The starting design is an 83-residue, three-helix minibinder set against an N-acylglucosamine-6-phosphate 2-epimerase from a viral metagenome.

Target, possibly one domain of the enzyme: MVKVKNFENRLIVSCQDNEHWTIPMALVGGAAGVRLNGAENVAWCRNQYPMSVIIACHKMKQRDGSVSITPTSDTARRLHQAGANYVAFDARGPQDHVQAMLDALHSEGAQAVADVSSVEEGLAAWRCGADIVATTLAPFLCTEDIKALANTGIMVMAEGGIRTPWIARICLNAGAELVCVGSAITRPHVITRWFLDGIGDE

Starting binder: SDAEAVEEEYKERKIAVNLKLIKLAIDLLIDKVKKSSSPKKNEFYLQEFLDAVQVSLKRVKNPGNDDGLDDDEKERKRAFLRR

Predicted starting complex, target first:
Amino acid sequence: MVKVKNFENRLIVSCQDNEHWTIPMALVGGAAGVRLNGAENVAWCRNQYPMSVIIACHKMKQRDGSVSITPTSDTARRLHQAGANYVAFDARGPQDHVQAMLDALHSEGAQAVADVSSVEEGLAAWRCGADIVATTLAPFLCTEDIKALANTGIMVMAEGGIRTPWIARICLNAGAELVCVGSAITRPHVITRWFLDGIGDE
Amino acid sequence: SDAEAVEEEYKERKIAVNLKLIKLAIDLLIDKVKKSSSPKKNEFYLQEFLDAVQVSLKRVKNPGNDDGLDDDEKERKRAFLRR
């Protein structure tokens, strides 16, 4: 069994797009921590829940319409200063950028989550010193990728497309240390759509 | 065309990963039922299994369909297709 440091259990709840009410509900439900978007939400959560475990990112829309996650070390520093324990950033870029981000975070005592889309990106980020590798940017929930990362000793957080508790357990069995669940817990408008899809006339 | 080839790769990968998830869901159900003698717990496990399989089966049947994807999942699909 892979050791879980700093976390009381294996569930992180992503409250990135929702109003603050989802944060207390996730914590009352017993989540080991929350993933938040933006320094304001981080500061609010730290103030309300001084002992909470916070993974934070800052989502930014790029000129080509894509979304980046925590694009600069200044943004990352602001998240940590607001109260985040971990800062998550897009680790798909050049290895020198990934290294510079990790160096900046570690120099101020922050821990880092590398958001990646592939095993190769995860291995590279881990070699640069990432504390957690998260499958946040992967286009598929691929258990073989989770297994490949975990078999190298990487601390893996499975994130993206985890829609049910059964699937979350499968990710853990594949070797993820943590699962991070968003829409299935914190986006009731998405969940409402899933129910409507399921009860439709077929 | 190159765009059509990437879209077909996306669909093939989505089918493959979801078929694997169905297999793993079956394996998990078998494991849970072997460890439990409680009919009530086994009913709960079966319902959880069926929910997981239903999600994955829809993705196998229509791998190009965006129904049920949240905004983050749609962005990840677009990022894949831009390759």
């Amino acid at each position: 069994m892979v050791k879980v440091k700093n976390f009381e259990n294996r569930l992180i709840v992503s409250c990135q797009d929702n109003e603050h009410w989802t944060i207390p509900m996730a914590l009352v439900g017993g989540a080991a921590g929350v993933r938040l978007n933006g320094a304001e939400n981080v500061a609010w959560c730290r103030n309300q829940y001084p002992m909470s475990v916070i993974i934070a990112c800052h989502k930014m829309k790029q000129r080509d319409g894509s979304v980046s996650i925590t694009p600069t070390s200044d943004t990352a520093r602001r998240l940590h200063q607001a109260g985040a324990n971990y800062v998550a950033f897009d680790a798909r870029g050049p290895q020198d950028h990934v290294q510079a981000m990790l160096d900046a975070l570690h120099s101020e005592g922050a821990q880092a989550v590398a958001d990646v889309s592939s095993v190769e990106e995860g291995l590279a980020a881990w070699r640069c010193g990432a504390d957690i590798v998260a499958t946040t940017l992967a286009p598929f929930l691929c258990t073989e990728d989770i297994k490949a990362l975990a078999n190298t000793g990487i601390m893996v957080m499975a994130e993206g497309g985890i829609r049910t508790p059964w699937i979350a357990r499968i990710c853990l069995n594949a070797g993820a240390e943590l699962v991070c669940v968003g829409s299935a817990i914190t986006r009731p408008h998405v969940i409402t759509r899933w129910f409507l899809d399921g009860i439709g006339d077929e | 065309s190159d765009a059509e080839a990437v879209e077909e790769e996306y669909k093939e990968r989505k089918i493959a990963v979801n078929l694997k998830l169905i297999k793993l869901a079956i394996d998990l159900l078998i494991d849970k039922v072997k460890k439990s003698s409680s009919p009530k717990k086994n009913e709960f496990y079966l319902q959880e299994f069926l929910d997981a399989v239903q999600v994955s089966l829809k993705r196998v049947k229509n791998p190009g369909n965006d129904d049920g994807l949240d905004d983050d999942e749609k962005e990840r699909k677009r990022a894949f297709l831009r390759r």

Helix 1 runs from the target's Phe140 to its Trp166, which helix 2 also covers. A loop and helix 3 reach the target's Ser183, Arg187 and Leu137. All structures and binding changes here come from a model's predictions, not from measurement. Each mutant is built on, and compared with, the best design so far, called the incumbent.

G68F replaces a binder loop glycine whose backbone hydrogen-bonds to the target's Trp194. Predicted binding is stronger, and the mutant becomes the incumbent. The ring only grazes the target's Arg163 and Trp194, but binder Val55 gains contact with Ile167 and binder Arg59 bonds to the Gly161 backbone. Replacing a flexible glycine may help settle the loop.

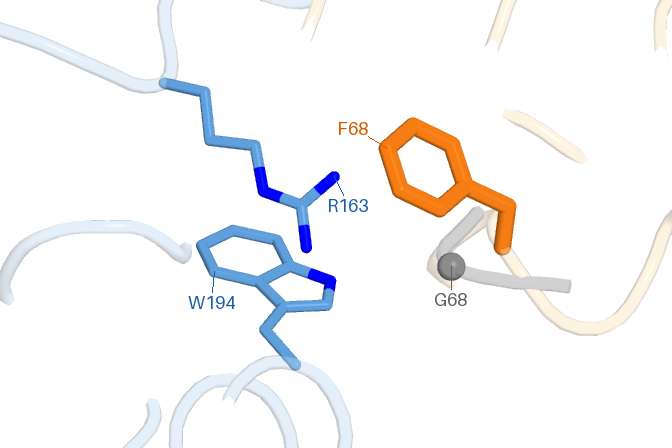
G68F beside the target's Arg163 and Trp194, with the old side chain gray, the new one orange and target residues blue. Here and below, any dashes link polar atoms that lie close in one sampled model; the description keeps to bonds found in a majority of the models.

V17A shortens a helix 1 side chain resting on the target's Phe140 and Cys142. The mutant is less likely to bind, by the model, and is dropped. Alanine touches the same residues but probably fills the space less well, and some binder contacts with Trp166 and Ile167 disappear.

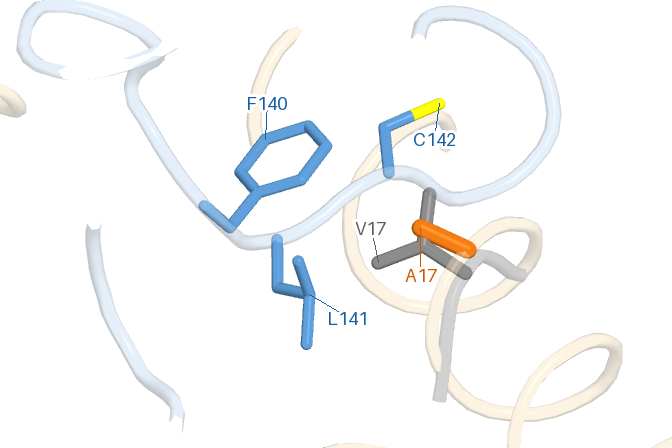
V17A with the target's Phe140, Leu141 and Cys142.

K20Q alters a helix 1 lysine that forms a salt bridge with the target's Glu144. Predicted binding is essentially unchanged, so the incumbent stays. Glutamine hydrogen-bonds to the same glutamate, suggesting that a neutral polar partner can stand in for the charge.

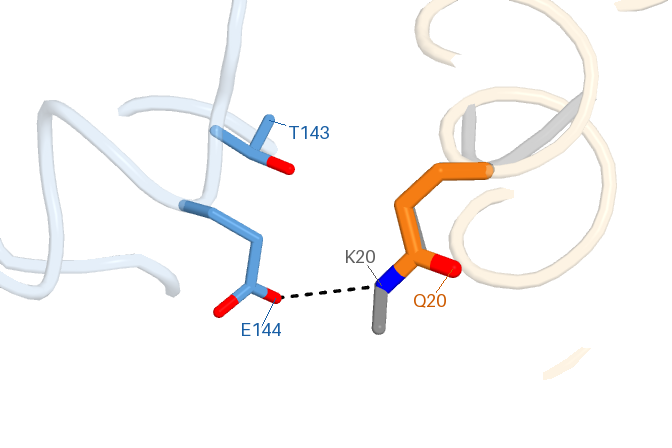
K20Q near the target's Thr143 and Glu144.

R13Q and K58Y come together. Binder Arg13 lies against the target's Phe140, while Lys58 on helix 2 brushes Asp197 and Gly198. Predicted binding is much weaker, and neither swap is kept. Gln13 still meets Phe140 and Tyr58 rests on Asp197, but binder Val17 and Val55 lose Cys142 and Ile167, respectively. Removing positive charge beside an aromatic ring or an acid could each be costly, and the effects cannot be separated.

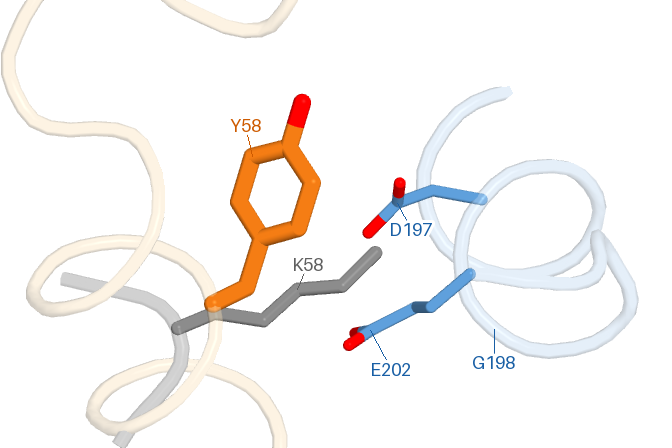
K58Y with the target's Asp197, Gly198 and Glu202.

R13W changes only the arginine lying on the target's Phe140. By the model, this mutant is far less likely to bind, and it is discarded. No reliable binding pose emerges, so there are no contacts to interpret. A rigid indole may not fit where the flexible arginine does.

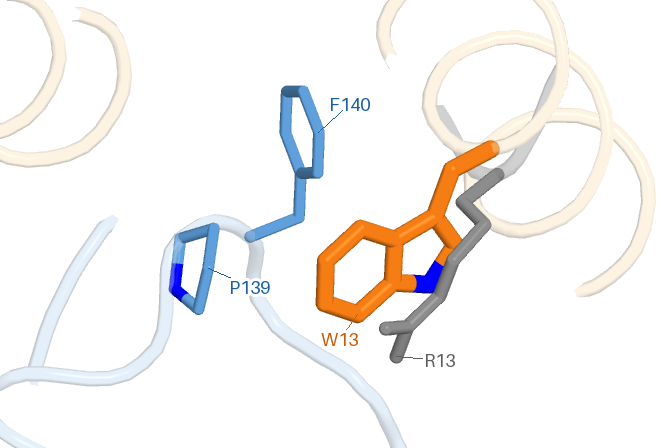
R13W beside the target's Pro139 and Phe140.

L28F enlarges a helix 1 leucine seated against the target's Trp166 and Arg169. Predicted binding weakens sharply, and the leucine stays. Phenylalanine keeps both neighbors, but binder Ala25 loses its backbone hydrogen bond to Trp166, and Val55 leaves the target's Arg163 and Ile167. The extra bulk may wedge the surfaces apart.

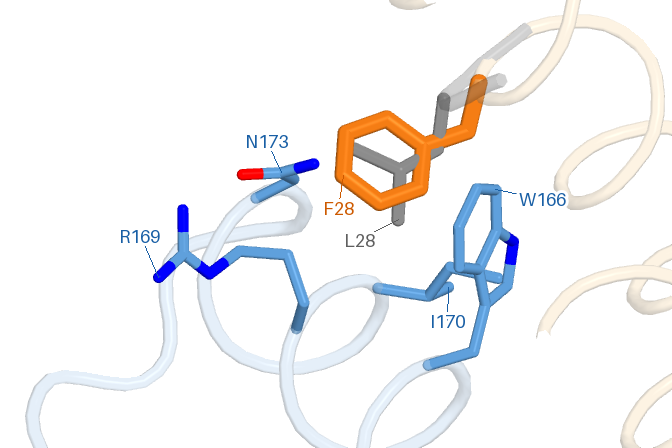
L28F among the target's Trp166, Arg169, Ile170 and Asn173.

E73F and R78Q both fall in helix 3. Binder Glu73 skims the target's Gly161, and Arg78 leans on Gly65 while hydrogen-bonding to the backbone of Asp64 and Gly65. The pair gives much weaker predicted binding and is set aside. Neither new residue holds a consistent target contact. Losing the arginine's bonds is a plausible cause, though the phenylalanine may also contribute.

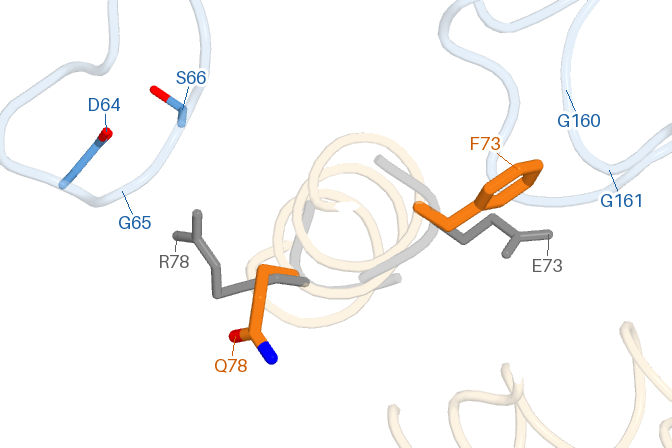
R78Q and E73F with the target's Asp64, Gly65, Ser66, Gly160 and Gly161.

L24D and F44R combine a helix 1 swap with one on helix 2. Binder Leu24 sits on the target's Thr143 and Ile170, whereas Phe44 has no lasting target contact. The mutant is more likely to bind, by the model, and both swaps enter the incumbent. Asp24 hydrogen-bonds to Thr143 and still touches Ile170, Arg44 stays clear, and binder Lys58 gains a salt bridge to the target's Asp201. Aspartate may suit the threonine hydroxyl, but neither swap can be credited alone.

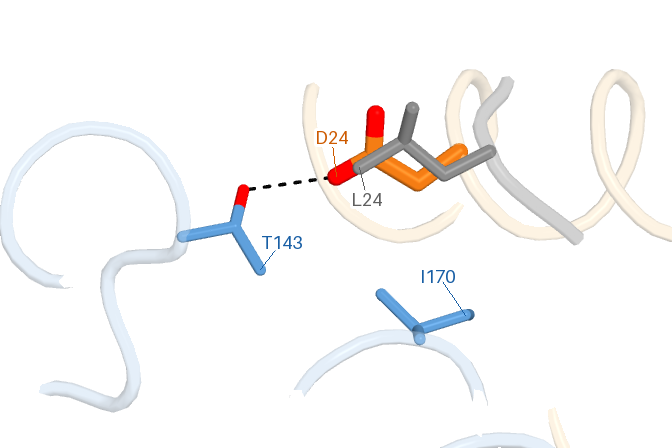
L24D against the target's Thr143 and Ile170.

S56V replaces a helix 2 serine that has no steady hold on the target. Stronger predicted binding makes this mutant the incumbent. Valine lightly touches the target's Ile167, binder Leu21 picks up Ile170, and binder Arg59 regains the Gly161 bond lost in the preceding mutant. A nonpolar side chain probably suits the edge of this hydrophobic patch.

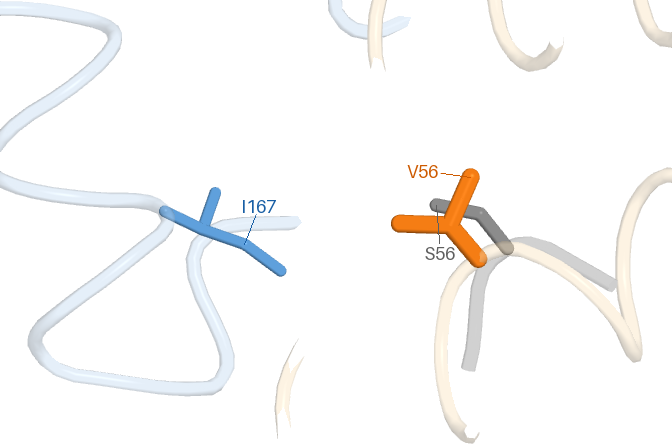
S56V next to the target's Ile167.

A25M lengthens a helix 1 alanine whose backbone hydrogen-bonds to the target's Trp166. Predicted binding is weaker, and the swap is not retained. Methionine reaches the target's Ile167 and Ile170, but the backbone bond is gone, and binder Tyr45 and Ala52 lose Trp166 and Ile167, respectively. The longer chain seems to crowd its neighbors.

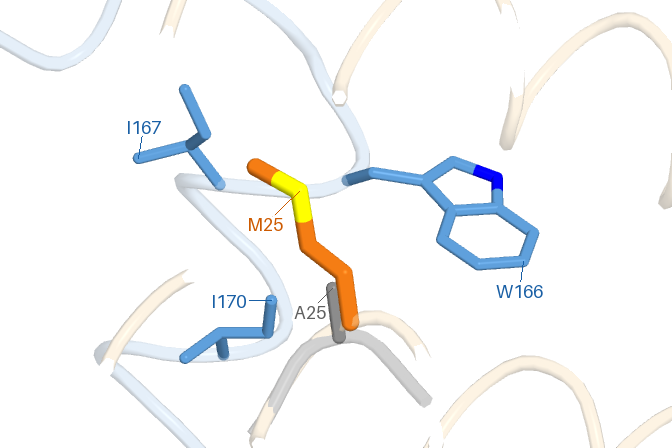
A25M with the target's Trp166, Ile167 and Ile170.

F49T and D51S modify helix 2, where Phe49 presses on the target's Trp166 and Asp51 just reaches Thr164. The model makes this mutant less likely to bind, leaving the incumbent in place. Thr49 hydrogen-bonds to Trp166, Ser51 remains peripheral, and binder Leu29 loses the tryptophan. Thinner hydrophobic cover is a likely reason, though the swaps are not tested separately.

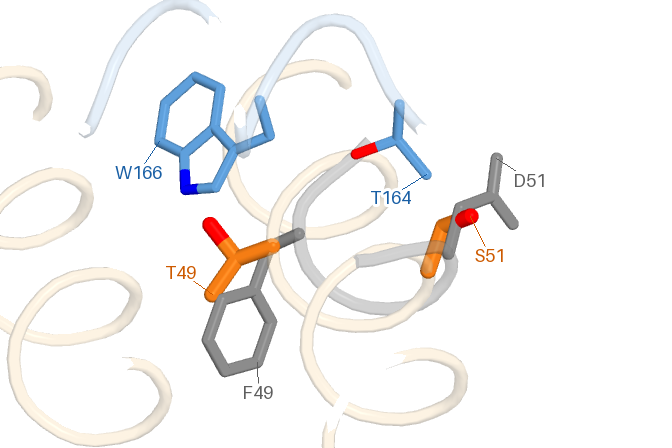
F49T and D51S near the target's Thr164 and Trp166.

R59P replaces the helix 2 arginine that bonds to the target's Gly161 backbone and lies near the like-charged Arg163. Predicted binding becomes far weaker, and the mutant is dropped. Proline makes no stable target contact, and the binder shifts position. Since the L24D/F44R mutant tolerates losing the Gly161 bond, distortion of the helix by proline is the likelier explanation.

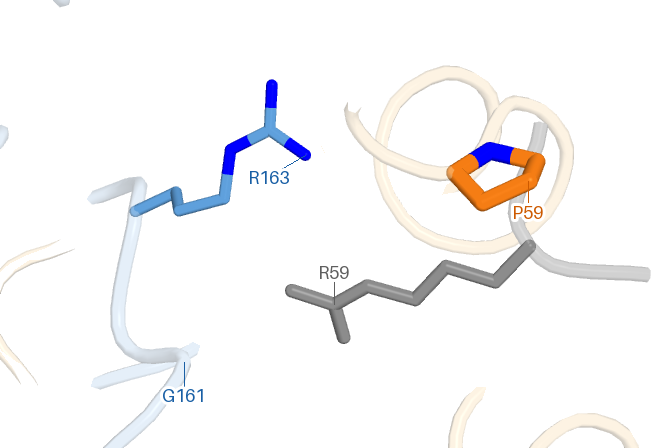
R59P beside the target's Gly161 and Arg163.

Y10I swaps a helix 1 tyrosine that rests on the target's Phe140. Binding is much less likely, by the model, so the tyrosine remains. The mutant cannot be placed on the target with confidence. Contact between aromatic rings may anchor this end of the helix in a way isoleucine cannot.

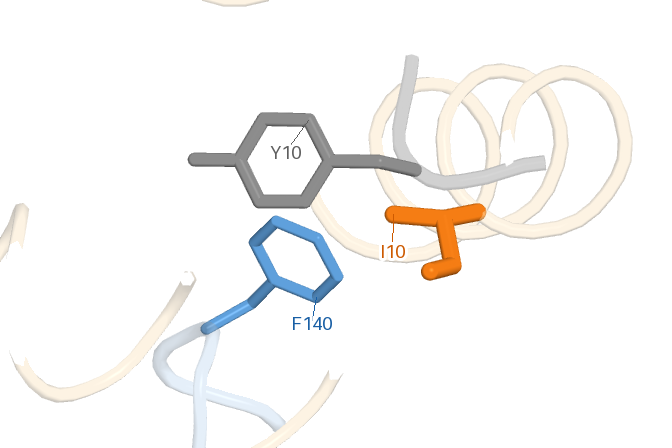
Y10I with the target's Phe140.

D70Y and A79Q are made together. In the binder's loop, Asp70 hydrogen-bonds to the target's Ser183 and touches Val190, while Ala79 on helix 3 grazes Arg92. Predicted binding is considerably weaker, and the pair is discarded. Both new residues hydrogen-bond to Arg92, and Tyr70 lies on the target's Leu137 rather than at Ser183. Binder Asp72 also loses its salt bridge to the target's Lys59, suggesting a rearranged loop.

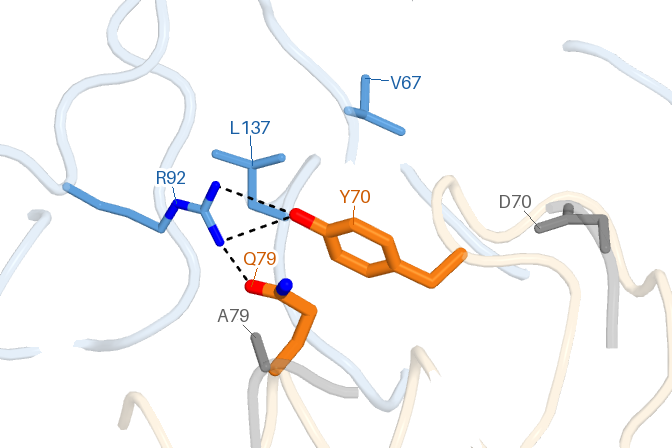
D70Y and A79Q with the target's Val67, Arg92 and Leu137, the old binder laid onto the new pose.

A79Q alone changes the alanine at the fringe of the target's Arg92. Predicted binding holds about level, and the swap is not carried forward. Glutamine again bonds to Arg92, apparently for little net gain. This points to D70Y as the main cause of the preceding loss.

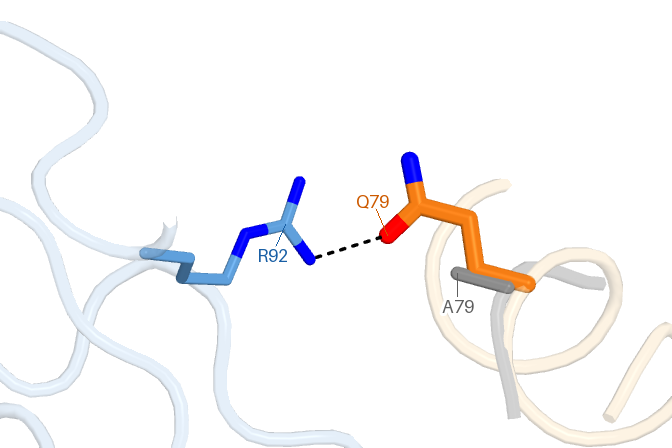
A79Q beside the target's Arg92.

K14E and R76L affect helices 1 and 3. Binder Lys14 lies on the target's Phe140, and Arg76 touches Leu137 while bonding to the Thr136 backbone. The mutant is about as likely to bind, by the model, so the incumbent stands. Glu14 keeps Phe140 and Leu76 keeps Leu137, though the backbone bond is lost. Packing may matter more than charge at both sites, unless the swaps offset each other.

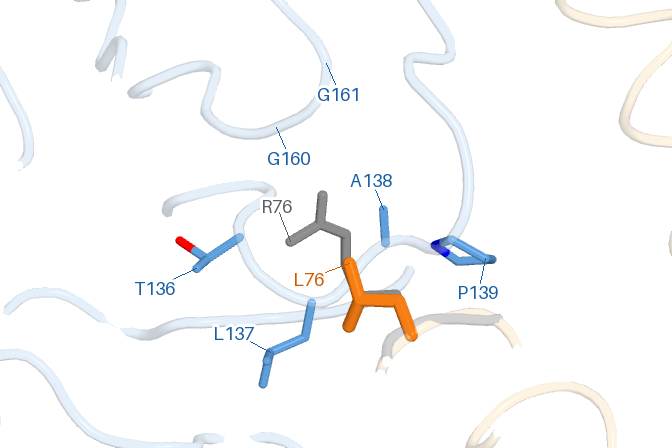
R76L with the target's Thr136, Leu137, Ala138, Pro139, Gly160 and Gly161.

The best design overall carries L24D, F44R, S56V and G68F. Its interface is confidently modelled, and its predicted binding is far stronger than that of the starting design.

Final binder: SDAEAVEEEYKERKIAVNLKLIKDAIDLLIDKVKKSSSPKKNERYLQEFLDAVQVVLKRVKNPGNDDFLDDDEKERKRAFLRR

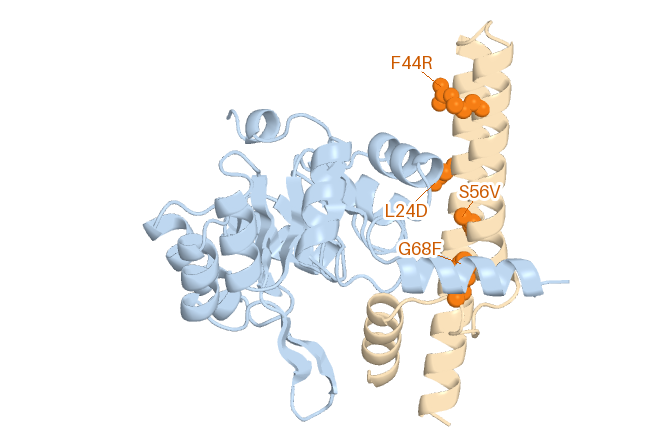
The final complex, with the target pale blue, the binder pale orange and side chains that differ from the start as orange spheres.

Against this target, the predictions favor close cover of two hydrophobic patches. At the target's Phe140, they favor an aromatic ring at binder position 10, arginine at 13 and valine over alanine at 17. Around the target's Trp166, Ile167 and Ile170, they favor a small residue at binder position 25, leucine at 28, valine at 56 and probably phenylalanine at 49.

At the margins, the predictions favor phenylalanine over glycine at binder position 68, aspartate at 70 facing the target's Ser183, and lysine or glutamine at 20 facing Glu144. Support for binder Asp24 with Arg44, and for keeping Arg78, comes only from paired swaps. The predictions disfavor extra bulk at binder positions 13, 25 and 28, proline at 59, and trading established contacts for new ones, since an added hydrogen bond does not by itself strengthen predicted binding.